The target is an enoyl-CoA hydratase/isomerase family protein from Acidobacteriota. Its site is mostly helical, combining exposed hydrophobic side chains with arginines, glutamines and a glycine-rich loop.

Target sequence: MSNALRVDSFDESVLITFTRPEIRNPLSVVVVEELIKVLGNLARQDKVRRIDFTGSDNVFASGADLREIRRLDVIDAREFAVRGQRLMNLIELMPQETRALINGACYGGALDLALACDRRIASSNATFCHPGVRLGIITGWGGTQRLPRLIGIAKAIEMFFTATPFSSTHAHEMGLIDHIDNSHFGV

The binder is a 69-residue minibinder that meets this site with two helices and an N-terminal loop.

Starting sequence: SKIGGDTAAQMVADLQNLIKKLQAQTKKAEKDLKDGDVDLANEIRENKGKIETFREIIRVIEEKARREQ

The two are predicted to dock like this:
């Protein structure tokens, strides 16, 4: 297990925490591969009924690591896209209830992860952004389809084409998050 | 009206460029596809879904622009 993830087991639930907030909890290749392994194992555990994802400090997660993306050749870029898509499909298809407990900044591929979960619960300090369309980056690991299904096309266009992050209040009004609830976030 | 400072024409152009990239990637993946390659089949399906979604978004943007003229 890398230093980027912590997995805590409770009675019928598991909490997966992203633990590198100083570098914004990127969904790097290593992190994505570790998540696929952890979730694959949890999918076989009948006692586990719920899986929660959360970040640390004021960061839920940043999306794909832009420095990794810039170094990719054509073959590596395809593998990167397929790997991210496998993770998001796995989350969507988990037999357990999945929740994103969004404690802070939730951007790009991290928003794609949250959209793949069954529920999204955010702190009042959480912020949301999906800049991939404006950047010409096809790293939308399913979020380009899930976002308009969830909040409607008009609001999805607003998120895709707005450069500044959305507040948790605005995200709740749009239907992106189910609840604003600070009690989940240990402060 | 503008969304985040972009015009309807700029948003449509950005989406059309993404569609072109996805179409090229999908064509290459379809050419490479062999029986039993679940990952590549999934990539093709996901890319086609993205293209369909972007086309629908373009239609919404263009309809809104027409109503505002």
């Amino acid at each position: 297990m890398s230093n980027a993830l912590r997995v805590d087991s409770f009675d019928e639930s598991v909490l997966i925490t992203f633990t590198r907030p100083e570098i914004r909890n990127p969904l790097s290749v290593v992190v994505v591969e570790e998540l696929i392994k952890v979730l694959g194992n949890l999918a076989r555990q009948d006692k586990v009924r719920r899986i929660d994802f959360t970040g640390s400090d004021n960061v839920f997660a940043s999306g794909a690591d832009l420095r990794e993306i810039r170094r990719l050749d054509v073959i590596d870029a395809r593998e990167f896209a397929v790997r991210g898509q496998r993770l998001m499909n796995l989350i969507e298809l988990m037999p357990q209830e999945t929740r994103a407990l969004i404690n802070g900044a939730c951007y790009g591929g991290a928003l794609d992860l949250a959209l793949a979960c069954d529920r999204r619960i955010a702190s009042s300090n959480a912020t949301f952004c999906h800049p991939g369309v404006r950047l010409g980056i096809i790293t939308g690991w399913g979020g380009t389809q899930r976002l308009p299904r969830l909040i409607g096309i008009a609001k999805a266009i607003e998120m895709f084409f707005t450069a500044t992050p959305f507040s948790s209040t605005h995200a709740h009004e749009m239907g992106l998050i189910d609840h604003i609830d600070n009690s989940h976030f240990g402060v | 009206s503008k969304i985040g400072g972009d015009t309807a024409a700029q948003m449509v152009a950005d989406l059309q460029n993404l569609i072109k990239k996805l179409q090229a990637q999908t064509k290459k993946a379809e050419k490479d596809l062999k029986d039993g390659d679940v990952d590549l089949a999934n990539e093709i399906r996901e890319n086609k879904g993205k293209i369909e979604t972007f086309r629908e978004i373009i239609r919404v943007i263009e309809e809104k622009a027409r109503r505002e003229q």

Every structure and outcome here is computed, and none is measured. Each variant is compared with the parent, meaning the best design so far, and mutations are always in the binder.

## Position 43

Is Glu43→Tyr, in the second helix, worth making? Probably, yes: a large gain in binding is predicted. The glutamate forms a salt bridge with target Arg78 and rests against Val82. Tyrosine gives up the salt bridge but lies across target Arg78, Ala81 and Val82, suggesting that this patch prefers a broad ring to a charge.

Elsewhere, binder Leu40 meets target Arg78 and binder Thr53 hydrogen-bonds to target Gln145, while the first helix loses some contact with the target's loop. Tyr43 is carried forward.

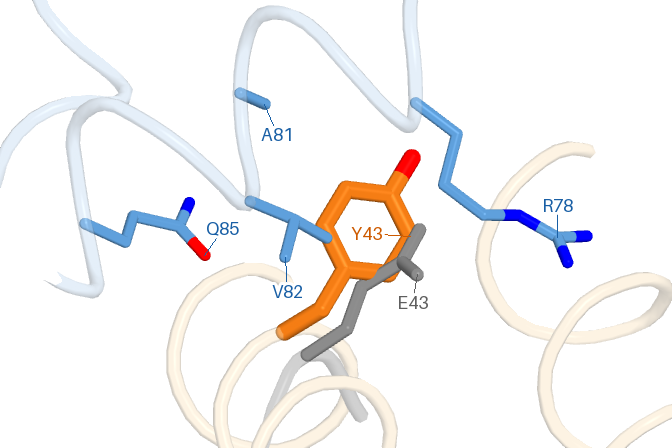
Glu43→Tyr is shown with the old side chain in gray, the new one in orange, and target Arg78, Ala81, Val82 and Gln85 in blue. These views use one predicted model apiece and draw its polar contacts as dashes; some don't hold up in repeat predictions, and the text doesn't count them.

## Positions 14 and 53

Do Asp14→Trp and Thr53→Ser together strengthen or weaken the complex? They are predicted to weaken it. On the first helix, Asp14 only grazes target Arg134, whereas tryptophan reaches Val133 and Phe161. On the second, serine loses the threonine's packing against target Thr144 and its hydrogen bond to Gln145. That loss may outweigh the new contacts, but neither mutation is tested alone. The parent stays.

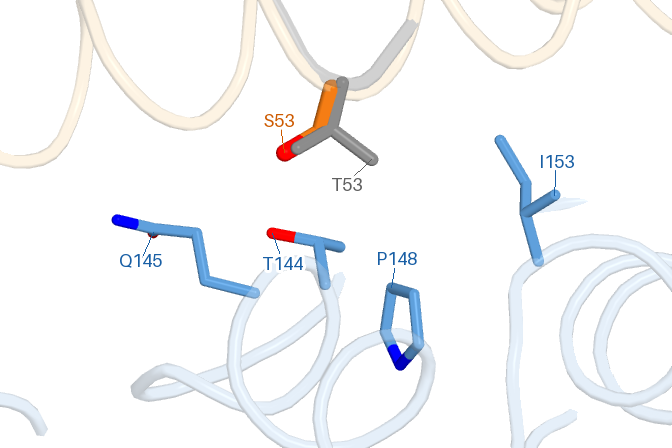
Thr53→Ser is shown beside target Thr144, Gln145, Pro148 and Ile153.

## Position 53

How would you characterise Thr53→His? Strongly unfavourable: predicted binding suffers greatly. Histidine hydrogen-bonds to the backbone of target Thr144 and touches Pro148, replacing the threonine's packing on Thr144 and bond to Gln145. The ring may fit poorly in a space suited to a compact side chain, and Thr53 remains.

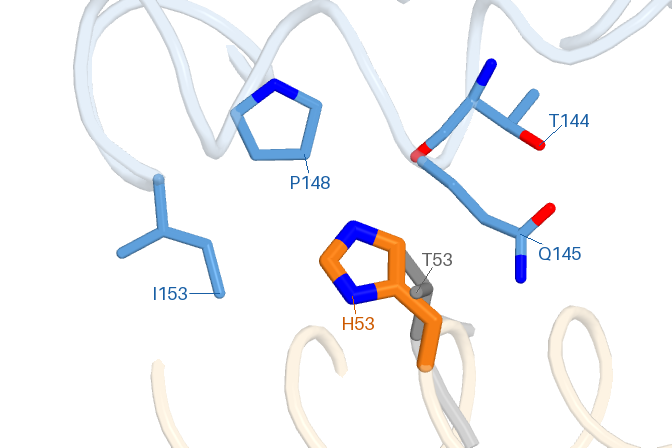
Thr53→His appears with target Thr144, Gln145, Pro148 and Ile153.

## Position 50

Would Lys50→Asp, midway along the second helix, pay off? Probably, since binding is predicted to improve. Lysine leans on target Thr144, while aspartate hydrogen-bonds to both Thr144 and Gln145. A short hydrogen-bond acceptor seems well matched to these polar residues.

Binder Glu46 also gains hydrogen bonds to target Gln145, although binder Thr53 loses its own and binder Asp6 loses its salt bridge to target Arg134. Asp50 joins the parent.

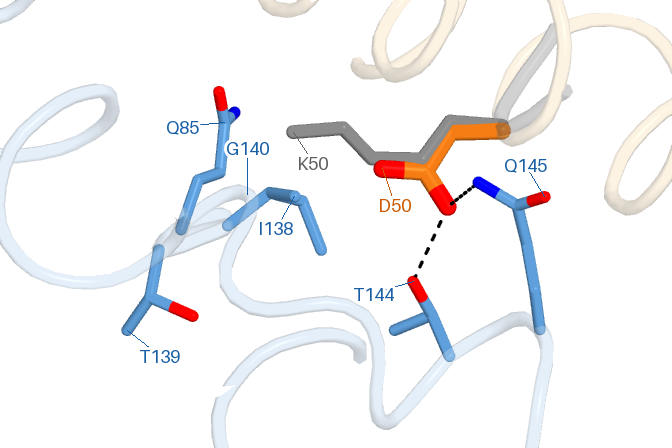
Lys50→Asp is drawn with nearby target residues, including Gly140, Thr144 and Gln145.

## Positions 6 and 54

Is the complex stronger or weaker with Asp6→Leu and Phe54→Trp? Stronger, by prediction. Asp6, in the N-terminal loop, has no stable partner in this parent. Leucine settles against target Arg134 and Phe161, and the backbone of binder Gly4 gains a hydrogen bond to that arginine.

In the second helix, tryptophan keeps the phenylalanine's contacts with target Val133 and Thr144 and trades Ile138 for Phe160. This comparison cannot divide the credit, and both mutations are carried forward.

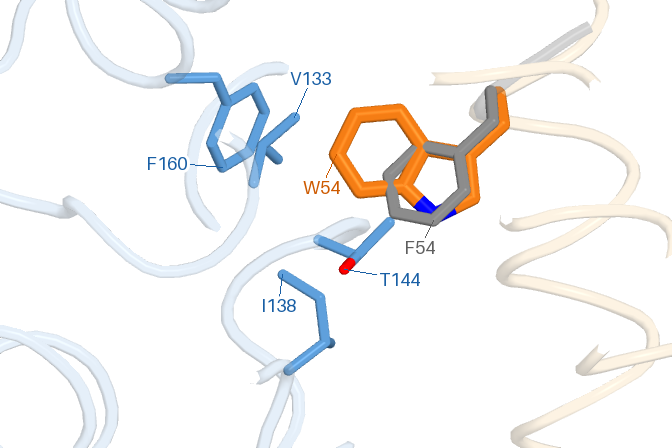
Phe54→Trp is shown among target Val133, Ile138, Thr144 and Phe160.

## Position 42

What is the effect of Asn42→Tyr in the second helix? Neutral: predicted binding is essentially unaltered. Asparagine scarcely reaches target Gln85, while tyrosine lies against Gln85 and Asn89. Covering these polar side chains with a ring perhaps buries too little hydrophobic surface to matter. The parent keeps Asn42.

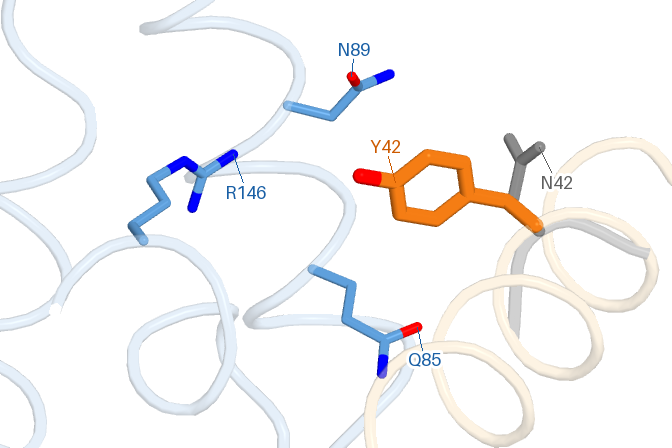
Asn42→Tyr appears beside target Gln85, Asn89 and Arg146.

## Position 54

Is the reversal Trp54→Phe worth making? Not for binding, where no real change is expected. Phenylalanine gives up target Phe160 and regains Ile138, still touching Val133 and Thr144. Either ring seems to serve. Because this variant retains Leu6, it also suggests that the leucine supplies most of the earlier pair's predicted gain. Trp54 stays.

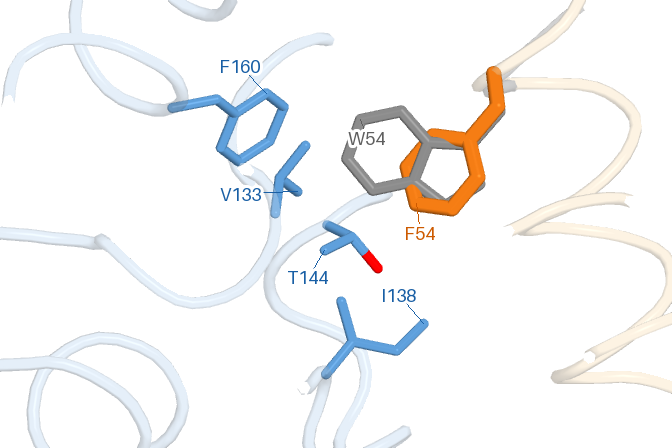
Trp54→Phe is drawn with target Val133, Ile138, Thr144 and Phe160.

## Positions 34 and 54

Do Lys34→Ala and Trp54→Phe tighten or loosen the complex? They do neither in the prediction. Position 34 lies in the loop between the binder's helices, where neither lysine nor alanine has a lasting contact with the target. Phenylalanine again exchanges target Phe160 for Ile138, so the alanine appears to add nothing. Neither mutation is kept.

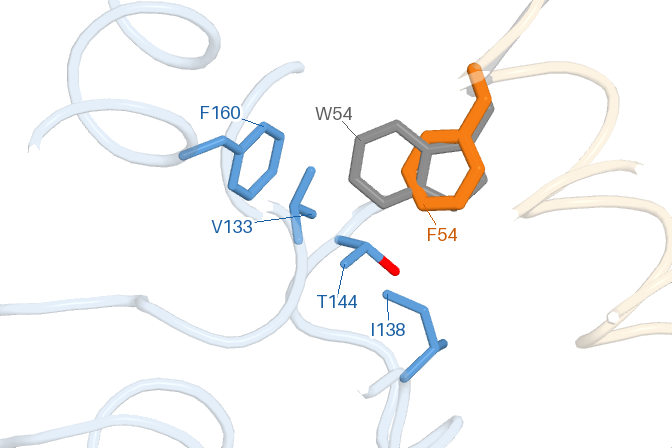
Trp54→Phe is shown against target Val133, Ile138, Thr144 and Phe160.

## Valine at position 53

How does Thr53→Val affect binding? The computed effect is neutral. Valine has the threonine's branched shape with a methyl in place of the hydroxyl, and it keeps the contact with target Thr144 while adding Gln145. In this parent, shape seems to matter more than the hydroxyl. Thr53 is retained.

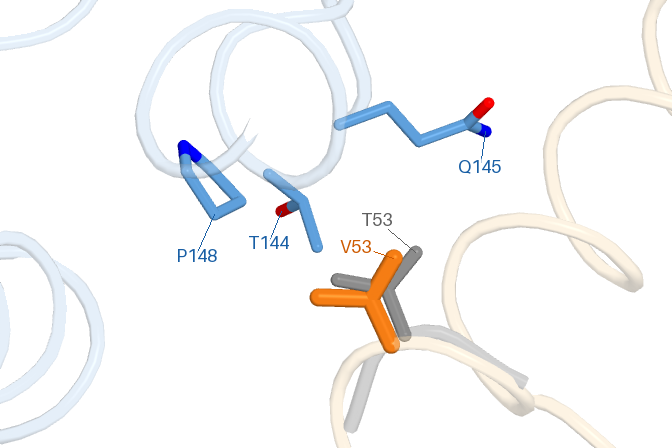
Thr53→Val appears with target Thr144, Gln145 and Pro148.

## Position 46

Is there a case for Glu46→Asn in the second helix? Not on predicted binding, which stays about level. Both residues rest on target Gln85 and bond through their own backbone to target Gln145. Asparagine adds hydrogen bonds to Gln145 and the backbone of target Gly140. The contacts do not explain why these bring no benefit, and Glu46 stays.

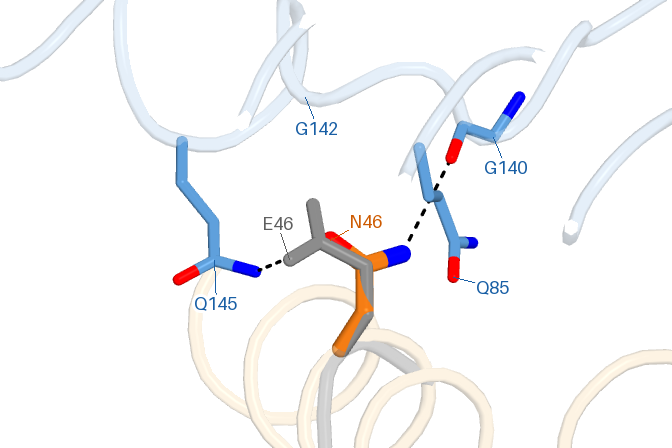
Glu46→Asn is shown near target Gln85, Gly140, Gly142 and Gln145.

## Position 39

Does Asp39→Glu strengthen or weaken the complex? It is expected to do neither. Early in the second helix, either acid touches target Val82 and forms a salt bridge with Arg86. The flexible arginine presumably accommodates the extra methylene. The parent is unchanged.

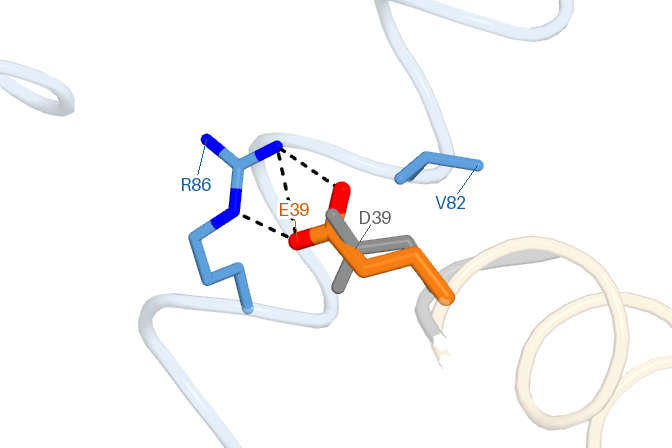
Asp39→Glu is drawn beside target Val82 and Arg86.

## Glycine at position 50

How should we judge Asp50→Gly? Unfavourable: modelled binding suffers. In this parent, aspartate sits against target Thr144 and hydrogen-bonds to Gln145, whereas glycine hardly reaches either. Losing those contacts is the likely cause, and glycine may also loosen the helix. Asp50 remains.

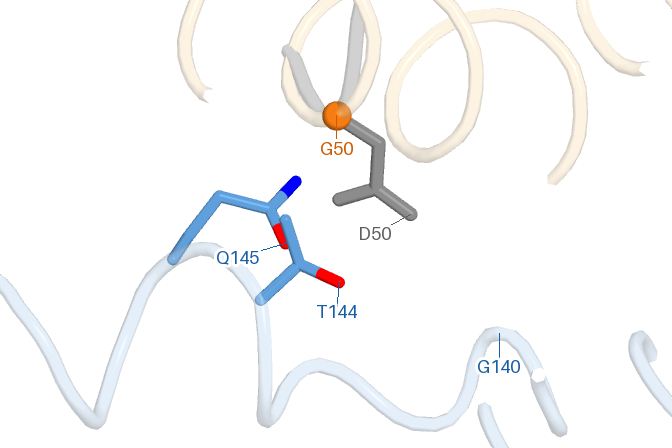
Asp50→Gly appears with target Gly140, Thr144 and Gln145.

## Positions 32 and 43

Are Asp32→Tyr and Tyr43→Gln worth making together? Probably not, as binding is predicted to fall. At the end of the first helix, Tyr32 replaces a salt bridge to target Arg78 with packing. Gln43 bonds to that arginine's backbone and touches target Val82 and Gln85, but loses the ring's packing on Arg78 and Ala81. Either change could be responsible, and neither is adopted.

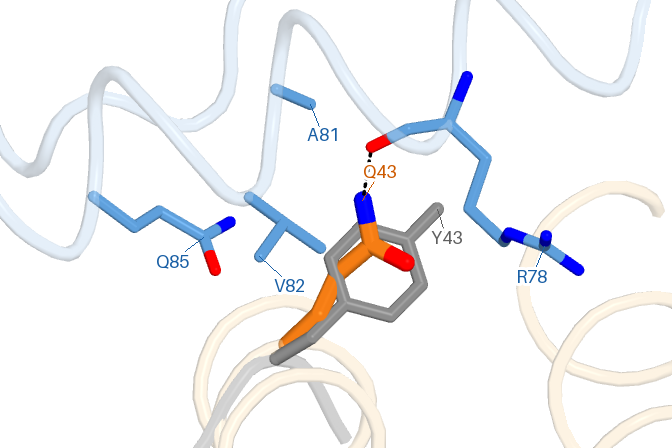
Tyr43→Gln is shown with target Arg78, Ala81, Val82 and Gln85.

## Histidine at position 53 again

With Leu6, Asp50 and Trp54 now in the binder, does Thr53→His strengthen or weaken the complex? It weakens the predicted complex, though less severely than before. Histidine touches target Gln145 but gives up the threonine's packing on Thr144. The same loss in two parents supports a preference for a small, branched residue, and Thr53 stays.

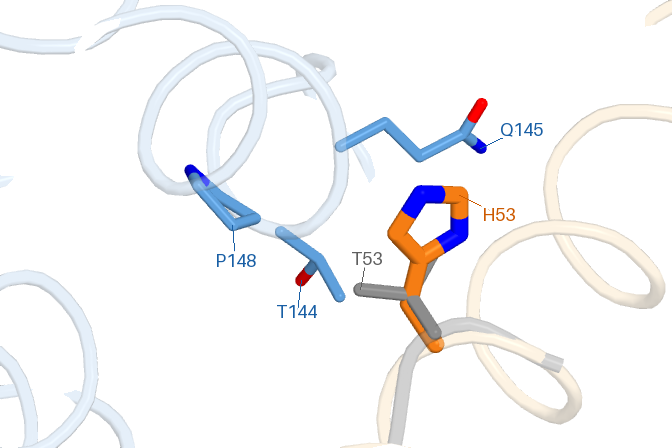
Thr53→His is drawn near target Thr144, Gln145 and Pro148.

## Positions 49 and 56

What do Gly49→Gln and Glu56→His, both in the second helix, do to binding? Together they are predicted to be neutral. Glycine only brushes target Gln145, while glutamine bonds to it through the binder backbone. Histidine rests on target Ile153 just as glutamate does.

Nearby contacts are reshuffled, with binder Ile57 exchanging target Phe160 for Ile153, so gains and losses may cancel. The parent stands.

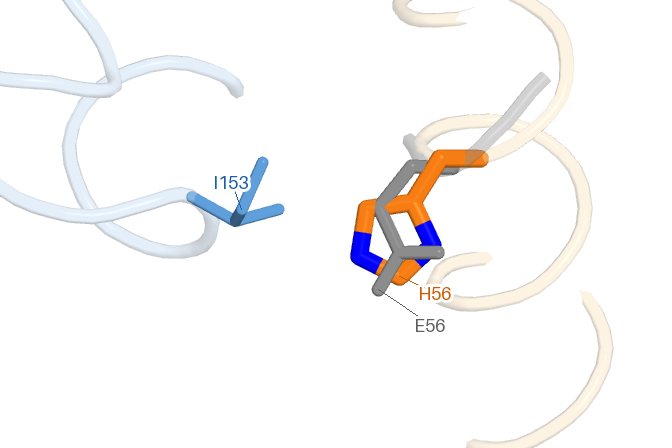
Glu56→His appears beside target Ile153.

## Positions 15 and 54

Would Leu15→Pro with Trp54→Phe be worthwhile? Probably not: predicted binding falls steeply. In the parent, Leu15 lies against target Phe161, and Trp54 against target Val133, Thr144 and Phe160. The variant cannot be placed reliably on the target, so its contacts are unknown.

Since Trp54→Phe alone is neutral, proline is the likely cause. It lacks the backbone hydrogen that a helix needs and may disrupt the first helix. Neither mutation is kept.

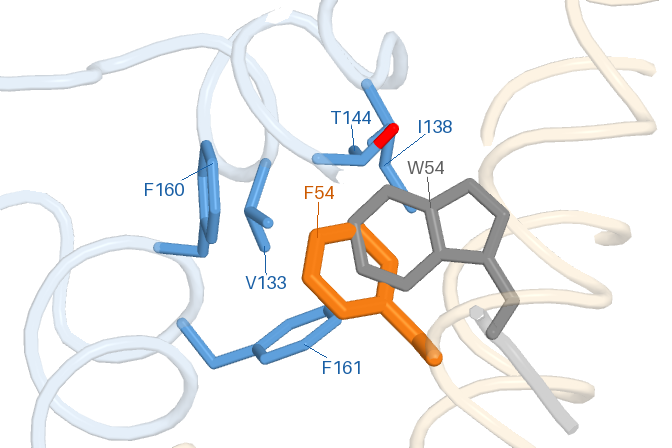
Trp54→Phe is shown with target Val133, Ile138, Thr144, Phe160 and Phe161.

## Position 28

Does Lys28→Val, in the first helix, make the complex stronger or weaker? Neither, according to the prediction. Lysine only skims target Val74 and Arg78, and valine only skims Arg78. Removing a positive charge near an arginine might ease repulsion, but this position seems too peripheral to matter. Lys28 stays.

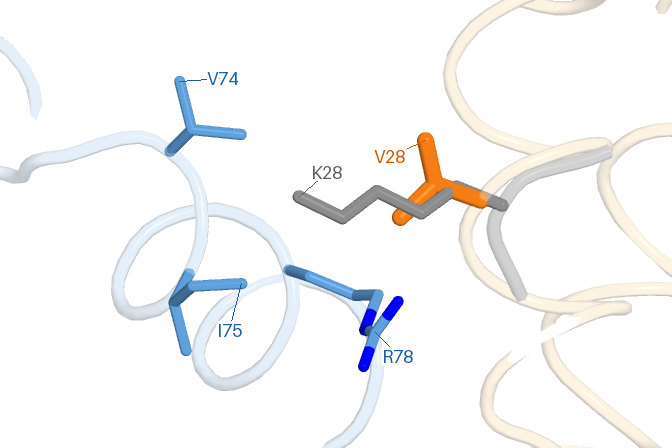
Lys28→Val is drawn near target Val74, Ile75 and Arg78.

## What the target wants

The best design overall carries Asp6→Leu, Glu43→Tyr, Lys50→Asp and Phe54→Trp. It is predicted to bind far better than the starting design, and its interface is modelled with confidence.

Final sequence: SKIGGLTAAQMVADLQNLIKKLQAQTKKAEKDLKDGDVDLANYIRENKGDIETWREIIRVIEEKARREQ

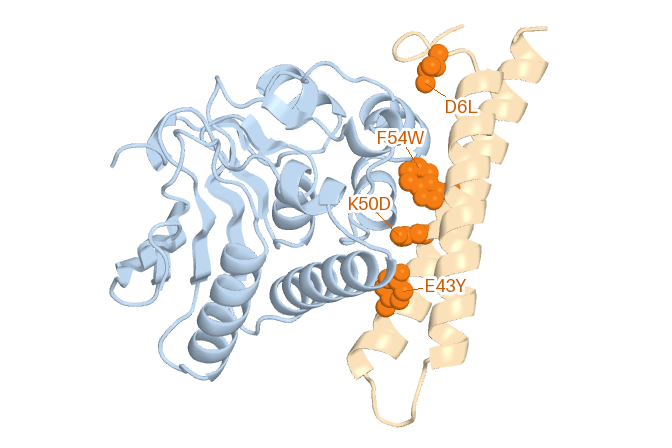
The final complex is shown with the target in pale blue, the binder in pale orange, and side chains that differ from the start as orange spheres.

The predictions favour a tyrosine at binder position 43 to cover target Arg78, Ala81 and Val82, and an aspartate at 50 facing target Thr144 and Gln145. Binder position 53 is best kept compact and branched, as threonine or valine, while 54 accepts either phenylalanine or tryptophan. A leucine at 6 appears to help by joining binder Met11 and Leu15 around target Phe161.

Around these positions, the modelled binder sets Asp32 and Asp39 against target Arg78 and Arg86. Its hydrophobic Ile57, Val60 and Ile61, which no variant tests, cover the target patch formed by Ile153, Ile157 and Phe160.

The predictions argue against histidine at binder position 53, glycine at 50 and, by inference, proline at 15, and against replacing Asp32 and Tyr43 together. Extra contacts at 42 or 46 bring no computed gain, so the predictions favour a close fit of shape and chemistry at the main positions over simply touching more of the target.